Researcher: The target is [ribosomal protein bS18]-alanine N-acetyltransferase from Gallaecimonas, and its site spans strands, loops and part of a helix. The binder is a 94-residue minibinder.

Target sequence: MTFSTASPADLPALQFIESHQDYPWSETQLASCFGEGYRVRLLWQDNLTVGFSICQRVLDESTLFNICVLPACRGLGFGKLLMDDLIVEARAAGDSAIFLEVRASNSEAIGLYRRMGFEEVGRRKGYYPTVSTREDALVMRFSLDKV

Starting binder: MSEAQEIMNRLVRVYDRYEALPEPSLELIEEMLDLIRELAEKYPKNQREMLAEIKEEYEKHVDLYENGTPEELIDQLKSFIKYLFRENPPGGAP

This is the structural model for those sequences.
Amino acid sequence: MTFSTASPADLPALQFIESHQDYPWSETQLASCFGEGYRVRLLWQDNLTVGFSICQRVLDESTLFNICVLPACRGLGFGKLLMDDLIVEARAAGDSAIFLEVRASNSEAIGLYRRMGFEEVGRRKGYYPTVSTREDALVMRFSLDKV
Amino acid sequence: MSEAQEIMNRLVRVYDRYEALPEPSLELIEEMLDLIRELAEKYPKNQREMLAEIKEEYEKHVDLYENGTPEELIDQLKSFIKYLFRENPPGGAP
Repeated sequence: MTFSTASPADLPALQFIESHQDYPWSETQLASCFGEGYRVRLLWQDNLTVGFSICQRVLDESTLFNICVLPACRGLGFGKLLMDDLIVEARAAGDSAIFLEVRASNSEAIGLYRRMGFEEVGRRKGYYPTVSTREDALVMRFSLDKV
Repeated sequence: MSEAQEIMNRLVRVYDRYEALPEPSLELIEEMLDLIRELAEKYPKNQREMLAEIKEEYEKHVDLYENGTPEELIDQLKSFIKYLFRENPPGGAP
């Protein structure tokens, strides 16, 4: 398993992986993640991209905006590897915290984040669309206050 | 990139310039306050909650500029900038 930092040339790989999500980002949304402060990381198994993360650092904190693992690769700990990569980078950069938002119904992801030390710090009513209505987002935070 | 996102990116760059100087710069503080005012005027009109928060923060920062200390103002500006980016994910997606 290896990591690389994506460039705009990797957009097709991001789109391929993202297309398997229940609520995929558009190509425009993915393409907008190569601006200032963004860091897009690819997780490789041999020659195959199996997942990615999209994070933005602003001043002294980072926000995880998207994390995705190919369906055939889920349940193998690759989500944790992507999160570990993010935490290592944020700590090395001197961030004070990492934030993320997650659908309230995504119990598996929430469980992972809690086991890794993220804590719920807020909730946004009706933040995420669904097929017929809207769903709450949980706002979670990981503290990096110690060097 | 939307007009609001461009203004937010400029705000970060002005903040970084302010922090890089050996002494406080009133010119850069005024530039940051002007950018926040511009956000309050140009933010998408159908996002009333976000617009209200931007206007409220602008008024609080103006009050701190006129009546508070630079340290208090800069701490508040830093916190607000981070908040703005968290509330505005890439490409306007939730």

Modeller: All structures and outcomes here are computed predictions about the interface, not measurements. The binder's first and fourth helices meet the target's hydrophobic Val58 and Leu59 and acidic Glu36, Asp60 and Glu61. Its tail loop lies against the target's Trp25, Cys33, Tyr38 and Phe65. Each variant is compared with the parent sequence, the best binder so far.

Researcher: Does phenylalanine in place of Tyr15, with tryptophan in place of Tyr83, reduce affinity?

Modeller: No, predicted affinity increases, and both mutations carry forward. In the first helix, Phe15 rests against target Leu59 as tyrosine did, and shedding the hydroxyl may suit that nonpolar neighbour. Position 83, in the fourth helix, has no stable target contact either way. Neither mutation can be credited alone.

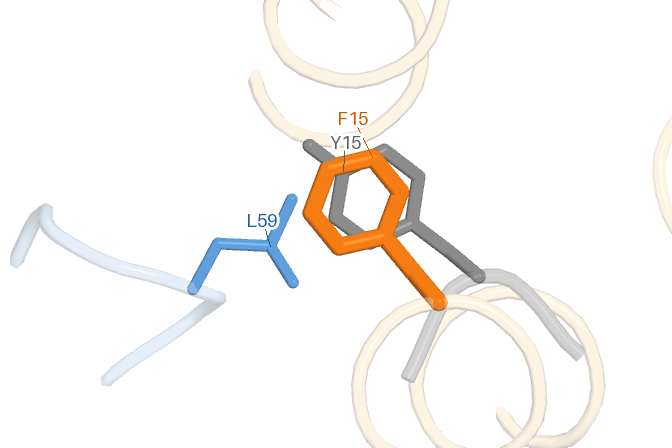
Phenylalanine in place of Tyr15 beside target Leu59, with the old side chain gray, the new orange and the target blue. Dashes in these pictures mark polar contacts in a single prediction; a bond that most other predictions lack is treated as absent in the text.

Researcher: My colleague thinks serine in place of Phe15, with tryptophan in place of Phe85, binds more poorly. Is that true?

Modeller: Yes, the predictions agree. Small, polar Ser15 only grazes target Leu59, while Trp85, in the fourth helix, still meets target Gln56 and Val58. Binder Lys78 also loses its packing and salt bridge with target Asp60. Reduced hydrophobic cover may contribute.

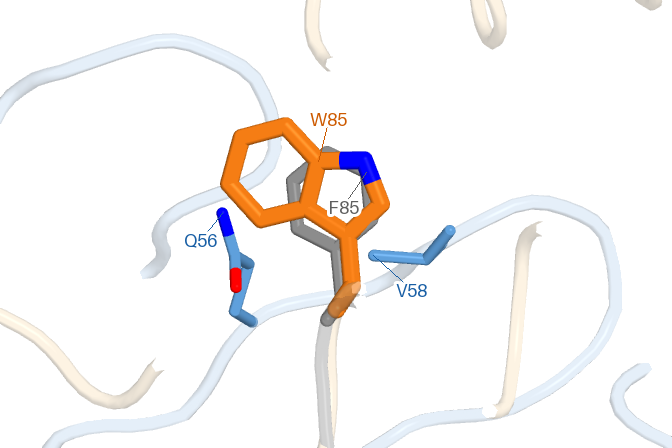
Tryptophan in place of Phe85, with target Gln56 and Val58.

Researcher: Would alanine in place of Val12, valine in place of Ile81 and leucine in place of Phe85 tighten or loosen the grip?

Modeller: Loosen it greatly, in the prediction, leaving no reliable placement. In the parent sequence, Val12 brushes target Val58 and Leu59, while Ile81 and Phe85 press on that same patch. Shrinking all three may leave it poorly covered.

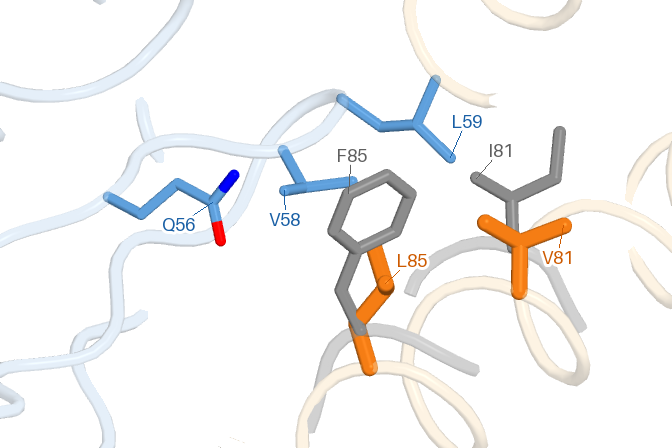
Leucine in place of Phe85 and valine in place of Ile81, with target Gln56, Val58 and Leu59.

Researcher: Would switching to lysine in place of Glu49 improve our hit?

Modeller: Yes, it is a predicted improvement, and Lys49 is kept. This third-helix position has no lasting target contact with either charge. Binder Pro94 gains a backbone hydrogen bond to target Arg134, but the contacts do not explain how the mutation brings that about.

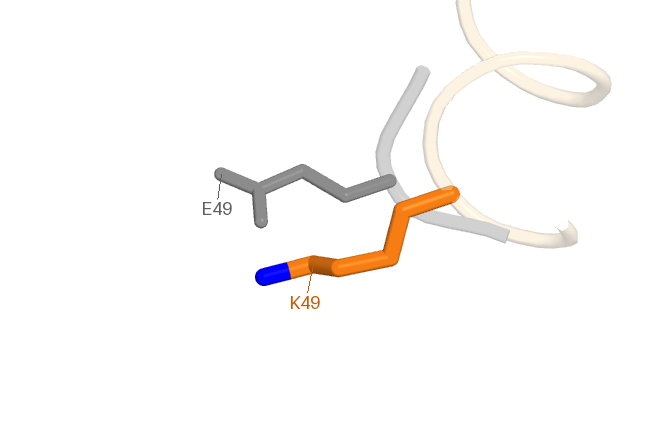
Lysine in place of Glu49, with no target residue close enough to draw.

Researcher: Do tyrosine in place of Arg13, tyrosine in place of Lys78 and valine in place of Pro89 reduce affinity?

Modeller: Yes, predicted affinity falls sharply, and the binder's position becomes uncertain. Arg13 and Lys78 had formed salt bridges with target Glu36 and Asp60, which neutral tyrosine cannot do. Pro89, in the tail, had rested on target Phe65. Lost charge pairing or a floppier tail could be responsible.

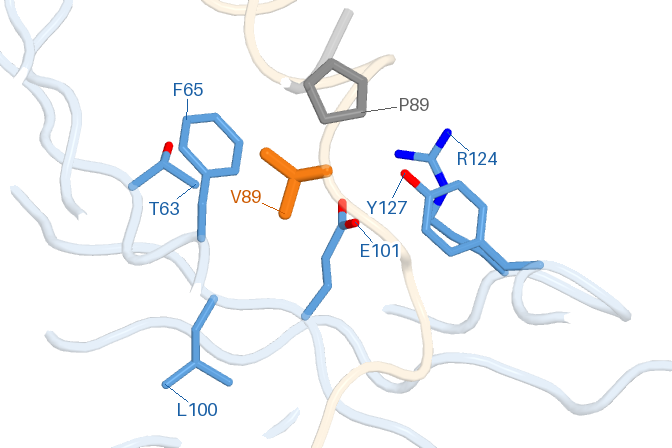
Valine in place of Pro89, overlaid on the parent pose near target Thr63, Phe65 and Glu101.

Researcher: My colleague expects poorer binding from histidine in place of Asn9, aspartate in place of Asn46 and alanine in place of Glu87. Do you?

Modeller: No, predicted binding is comparable, so the parent sequence stays. In the first helix, His9 keeps the contact with target Glu36 and adds a hydrogen bond. In the fourth, Ala87 gives up a salt bridge and scarcely reaches target Arg124. These effects may cancel. Loop position 46 has no steady partner either way.

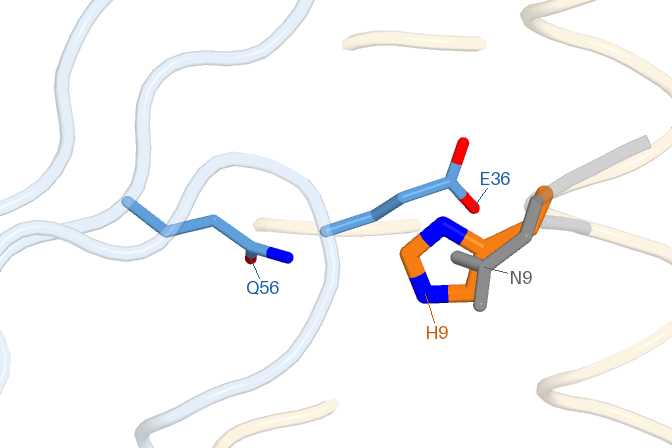
Histidine in place of Asn9, with target Glu36 and Gln56.

Researcher: Would serine in place of Asn46 tighten or loosen the grip?

Modeller: Neither, the prediction suggests, and it is not kept. Neither small polar residue consistently touches the target, which probably explains the indifference.

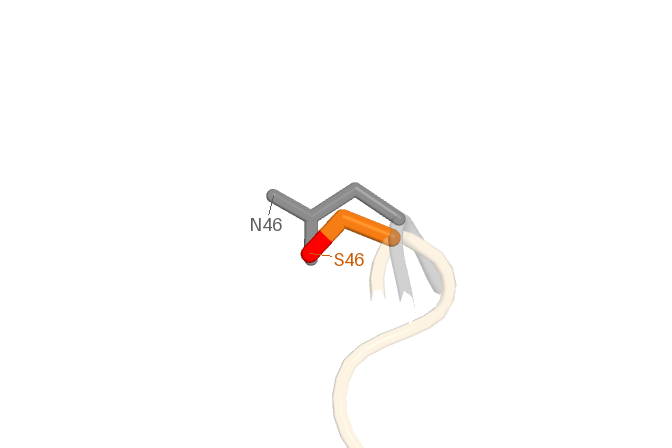
Serine in place of Asn46, with no target residue close enough to draw.

Researcher: Would the variant with phenylalanine in place of Ile81 and glutamate in place of Gly91 improve our hit?

Modeller: No, it is a large predicted setback, with no trustworthy bound arrangement. Ile81 had sat against target Leu59, and Gly91 had skimmed target Gln29 and Ser32. The ring may fit poorly, or the tail may need glycine's flexibility.

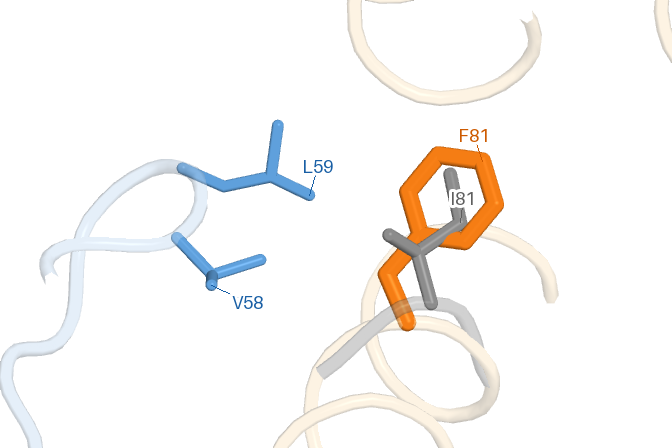
Phenylalanine in place of Ile81, overlaid on the parent pose beside target Val58 and Leu59.

Researcher: Do lysine in place of Arg13, tyrosine in place of Phe85 and lysine in place of Arg86 reduce affinity?

Modeller: No, predicted affinity seems steady, and the parent sequence stands. Lys86 preserves arginine's salt bridge to target Glu61 and its packing against target Phe99. Tyr85 holds target Val58 but leaves Gln56. Lys13 hardly reaches target Glu36, so that salt bridge appears dispensable here.

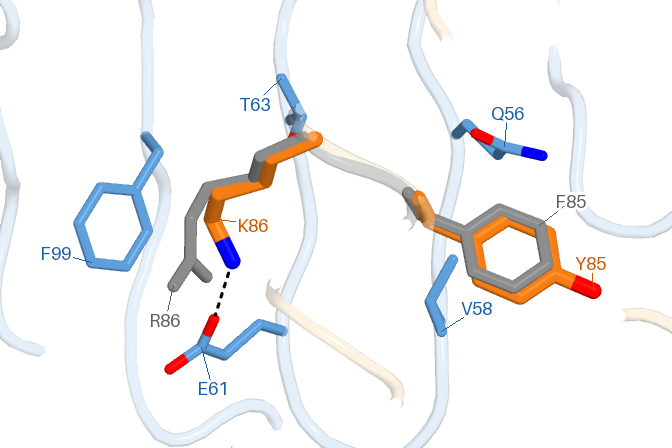
Lysine in place of Arg86 and tyrosine in place of Phe85, with target Val58, Glu61 and Phe99.

Researcher: Is binding poorer, as my colleague suspects, with isoleucine in place of Phe15, phenylalanine in place of Ile81 and alanine in place of Lys82?

Modeller: Yes, predicted binding is far poorer, and the binder cannot be placed with confidence. All three original residues touched target Leu59, and Lys82 also paired with target Asp60 and Glu61. Alanine cannot form those bridges, though reshaped packing may matter too.

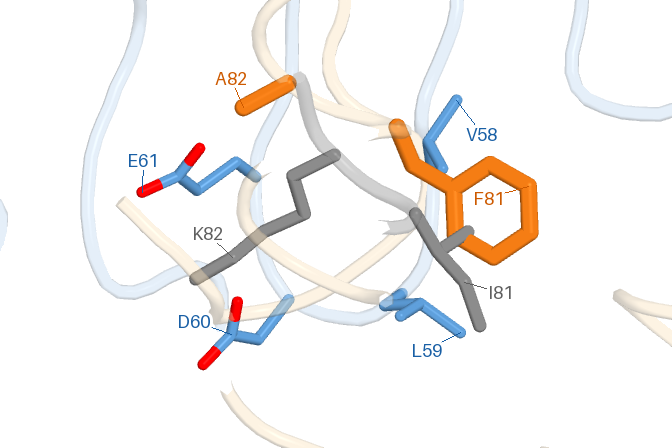
Alanine in place of Lys82 and phenylalanine in place of Ile81, overlaid on the parent pose near target Leu59, Asp60 and Glu61.

Researcher: Would leucine in place of Pro90 tighten or loosen the grip?

Modeller: Loosen it greatly, as modelled. Pro90 nestles among target Trp25, Cys33, Tyr38 and Phe65, with a backbone hydrogen bond to target Gln29. Leucine keeps no stable contact. Binder Pro94 also loses target Tyr127 and Arg134, although binder Arg86 gains a backbone hydrogen bond to target Arg124. This lone mutation suggests that the pocket suits proline's compact, rigid ring, and that hydrophobicity is not enough.

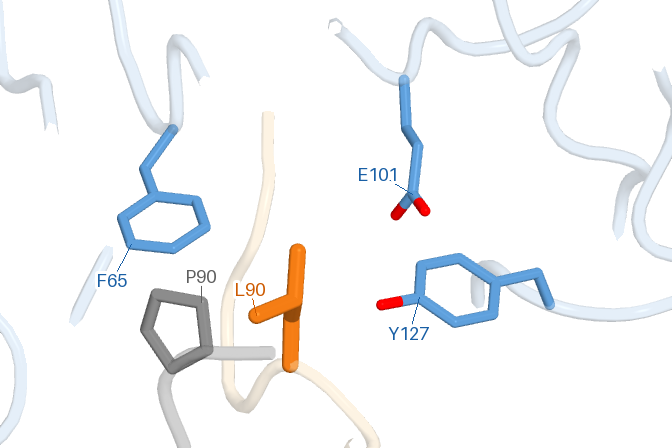
Leucine in place of Pro90, with the parent binder overlaid on the new pose near target Phe65, Glu101 and Tyr127.

Researcher: Would moving to phenylalanine in place of Arg13 and arginine in place of Phe15 improve our hit?

Modeller: No, a major setback is predicted, with no dependable docking. Phe13 cannot form a salt bridge with target Glu36, and Arg15 puts a charge where a ring met target Leu59. Since losing that bridge was tolerated earlier, position 15 is a plausible culprit, though not an isolated one.

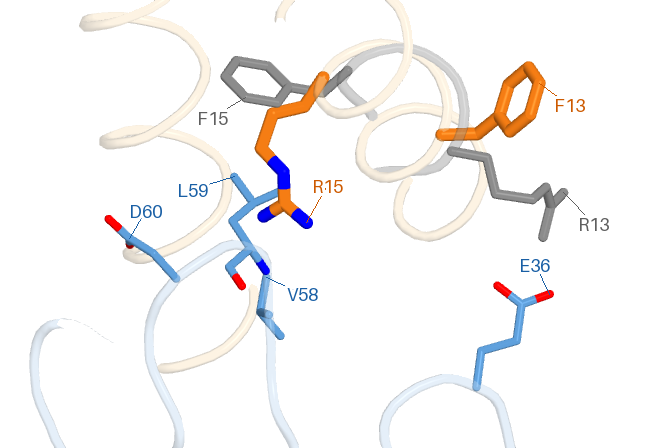
Arginine in place of Phe15 and phenylalanine in place of Arg13, overlaid on the parent pose near target Glu36 and Leu59.

Researcher: Does glutamine in place of Phe15, with tyrosine in place of Gly92, reduce affinity?

Modeller: Yes, computed affinity drops steeply, and the binding geometry is unresolved. Polar glutamine may be a poor partner for target Leu59. Gly92 had only brushed target Gln29, but tyrosine there could restrict how the tail bends.

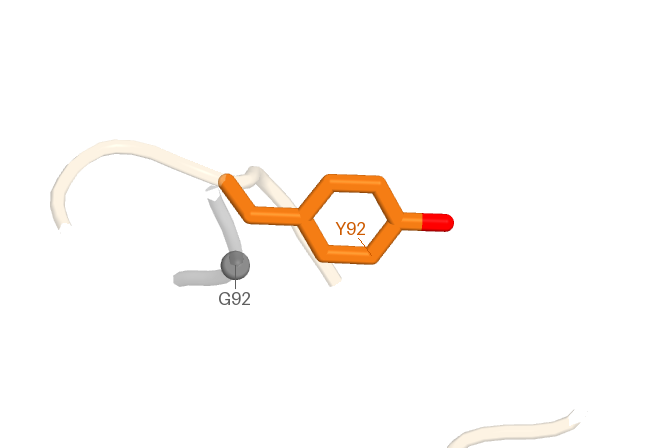
Tyrosine in place of Gly92, overlaid on the parent pose, with no target residue close enough to draw.

Researcher: My colleague thinks serine in place of Arg13, methionine in place of Phe15 and alanine in place of Pro90 weaken binding. What is your view?

Modeller: Predicted binding is indeed much weaker, and no convincing complex emerges. The variant removes the charge facing target Glu36, the ring on target Leu59 and the proline in the aromatic pocket. The leucine result makes losing Pro90 a likely contributor.

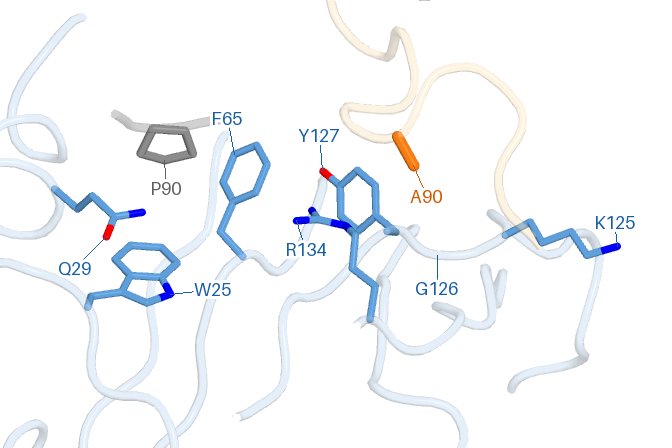
Alanine in place of Pro90, overlaid on the parent pose near target Trp25, Gln29 and Phe65.

Researcher: Would proline in place of Arg48, histidine in place of Phe85 and serine in place of Glu87 tighten or loosen the grip?

Modeller: Tighten it, by the prediction, and all three join the parent sequence. His85 stays on target Val58 but leaves Gln56, and Ser87 replaces the salt bridge to target Arg124 with a hydrogen bond. Position 48, in the third helix, has no persistent target contact before or after, and binder Lys78 stops packing against target Leu59. These contacts do not readily explain the gain.

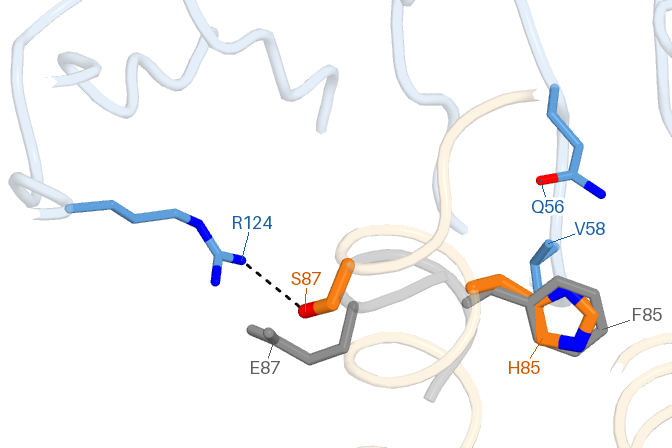
Histidine in place of Phe85 and serine in place of Glu87, with target Gln56, Val58 and Arg124.

Researcher: Would swapping to phenylalanine in place of His85 and glutamate in place of Ser87 improve our hit?

Modeller: No, it is a predicted setback. Phe85 meets target Val58 as histidine did, Glu87 restores the salt bridge to target Arg124, and binder Lys78 gains packing against target Leu59 and Asp60. However, binder Pro90 loses its backbone hydrogen bond to target Gln29. Because Pro48 remains, the comparison favors His85 and Ser87 as a pair, perhaps because they let the tail settle better.

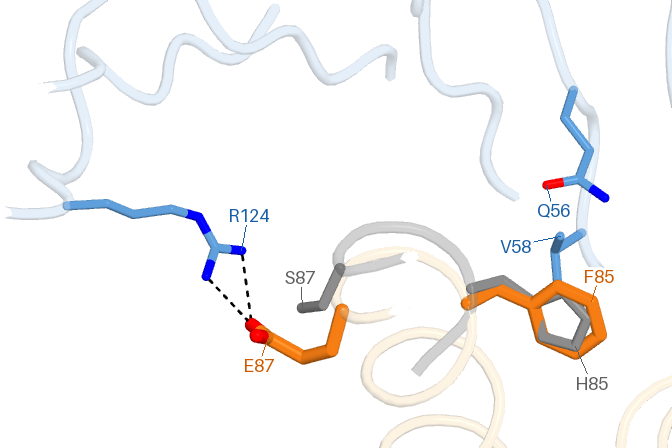
Phenylalanine in place of His85 and glutamate in place of Ser87, with target Gln56, Val58 and Arg124.

Researcher: Which design is best overall?

Modeller: The one carrying Phe15, Pro48, Lys49, Trp83, His85 and Ser87. It is predicted to be far better than the start, with a confidently modelled interface.

Final binder: MSEAQEIMNRLVRVFDRYEALPEPSLELIEEMLDLIRELAEKYPKNQPKMLAEIKEEYEKHVDLYENGTPEELIDQLKSFIKWLHRSNPPGGAP

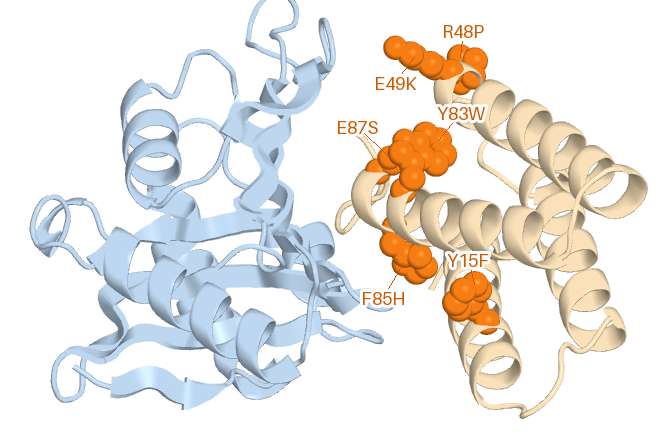
The final complex, with the target pale blue, the binder pale orange and side chains that differ from the start as orange spheres.

Researcher: What does this target want from a binder?

Modeller: The predictions most clearly favor proline at binder position 90, seated in the target's aromatic pocket. They also favor hydrophobic Phe15 and Ile81 against target Leu59, and positive side chains at 78, 82 and 86 facing target Asp60 and Glu61, though that evidence comes from combined mutations. Lysine appears acceptable at 86, and binder Arg13's salt bridge seems less essential. Histidine at 85 with serine at 87, meeting target Val58 and Arg124, is preferred to phenylalanine with glutamate.

The predictions argue against replacing Pro90. With less certainty about individual causes, they also disfavor polar or charged residues at 15, resizing Ile81, removing the charges at 78 and 82, replacing Pro89, and putting larger residues where the tail has glycines.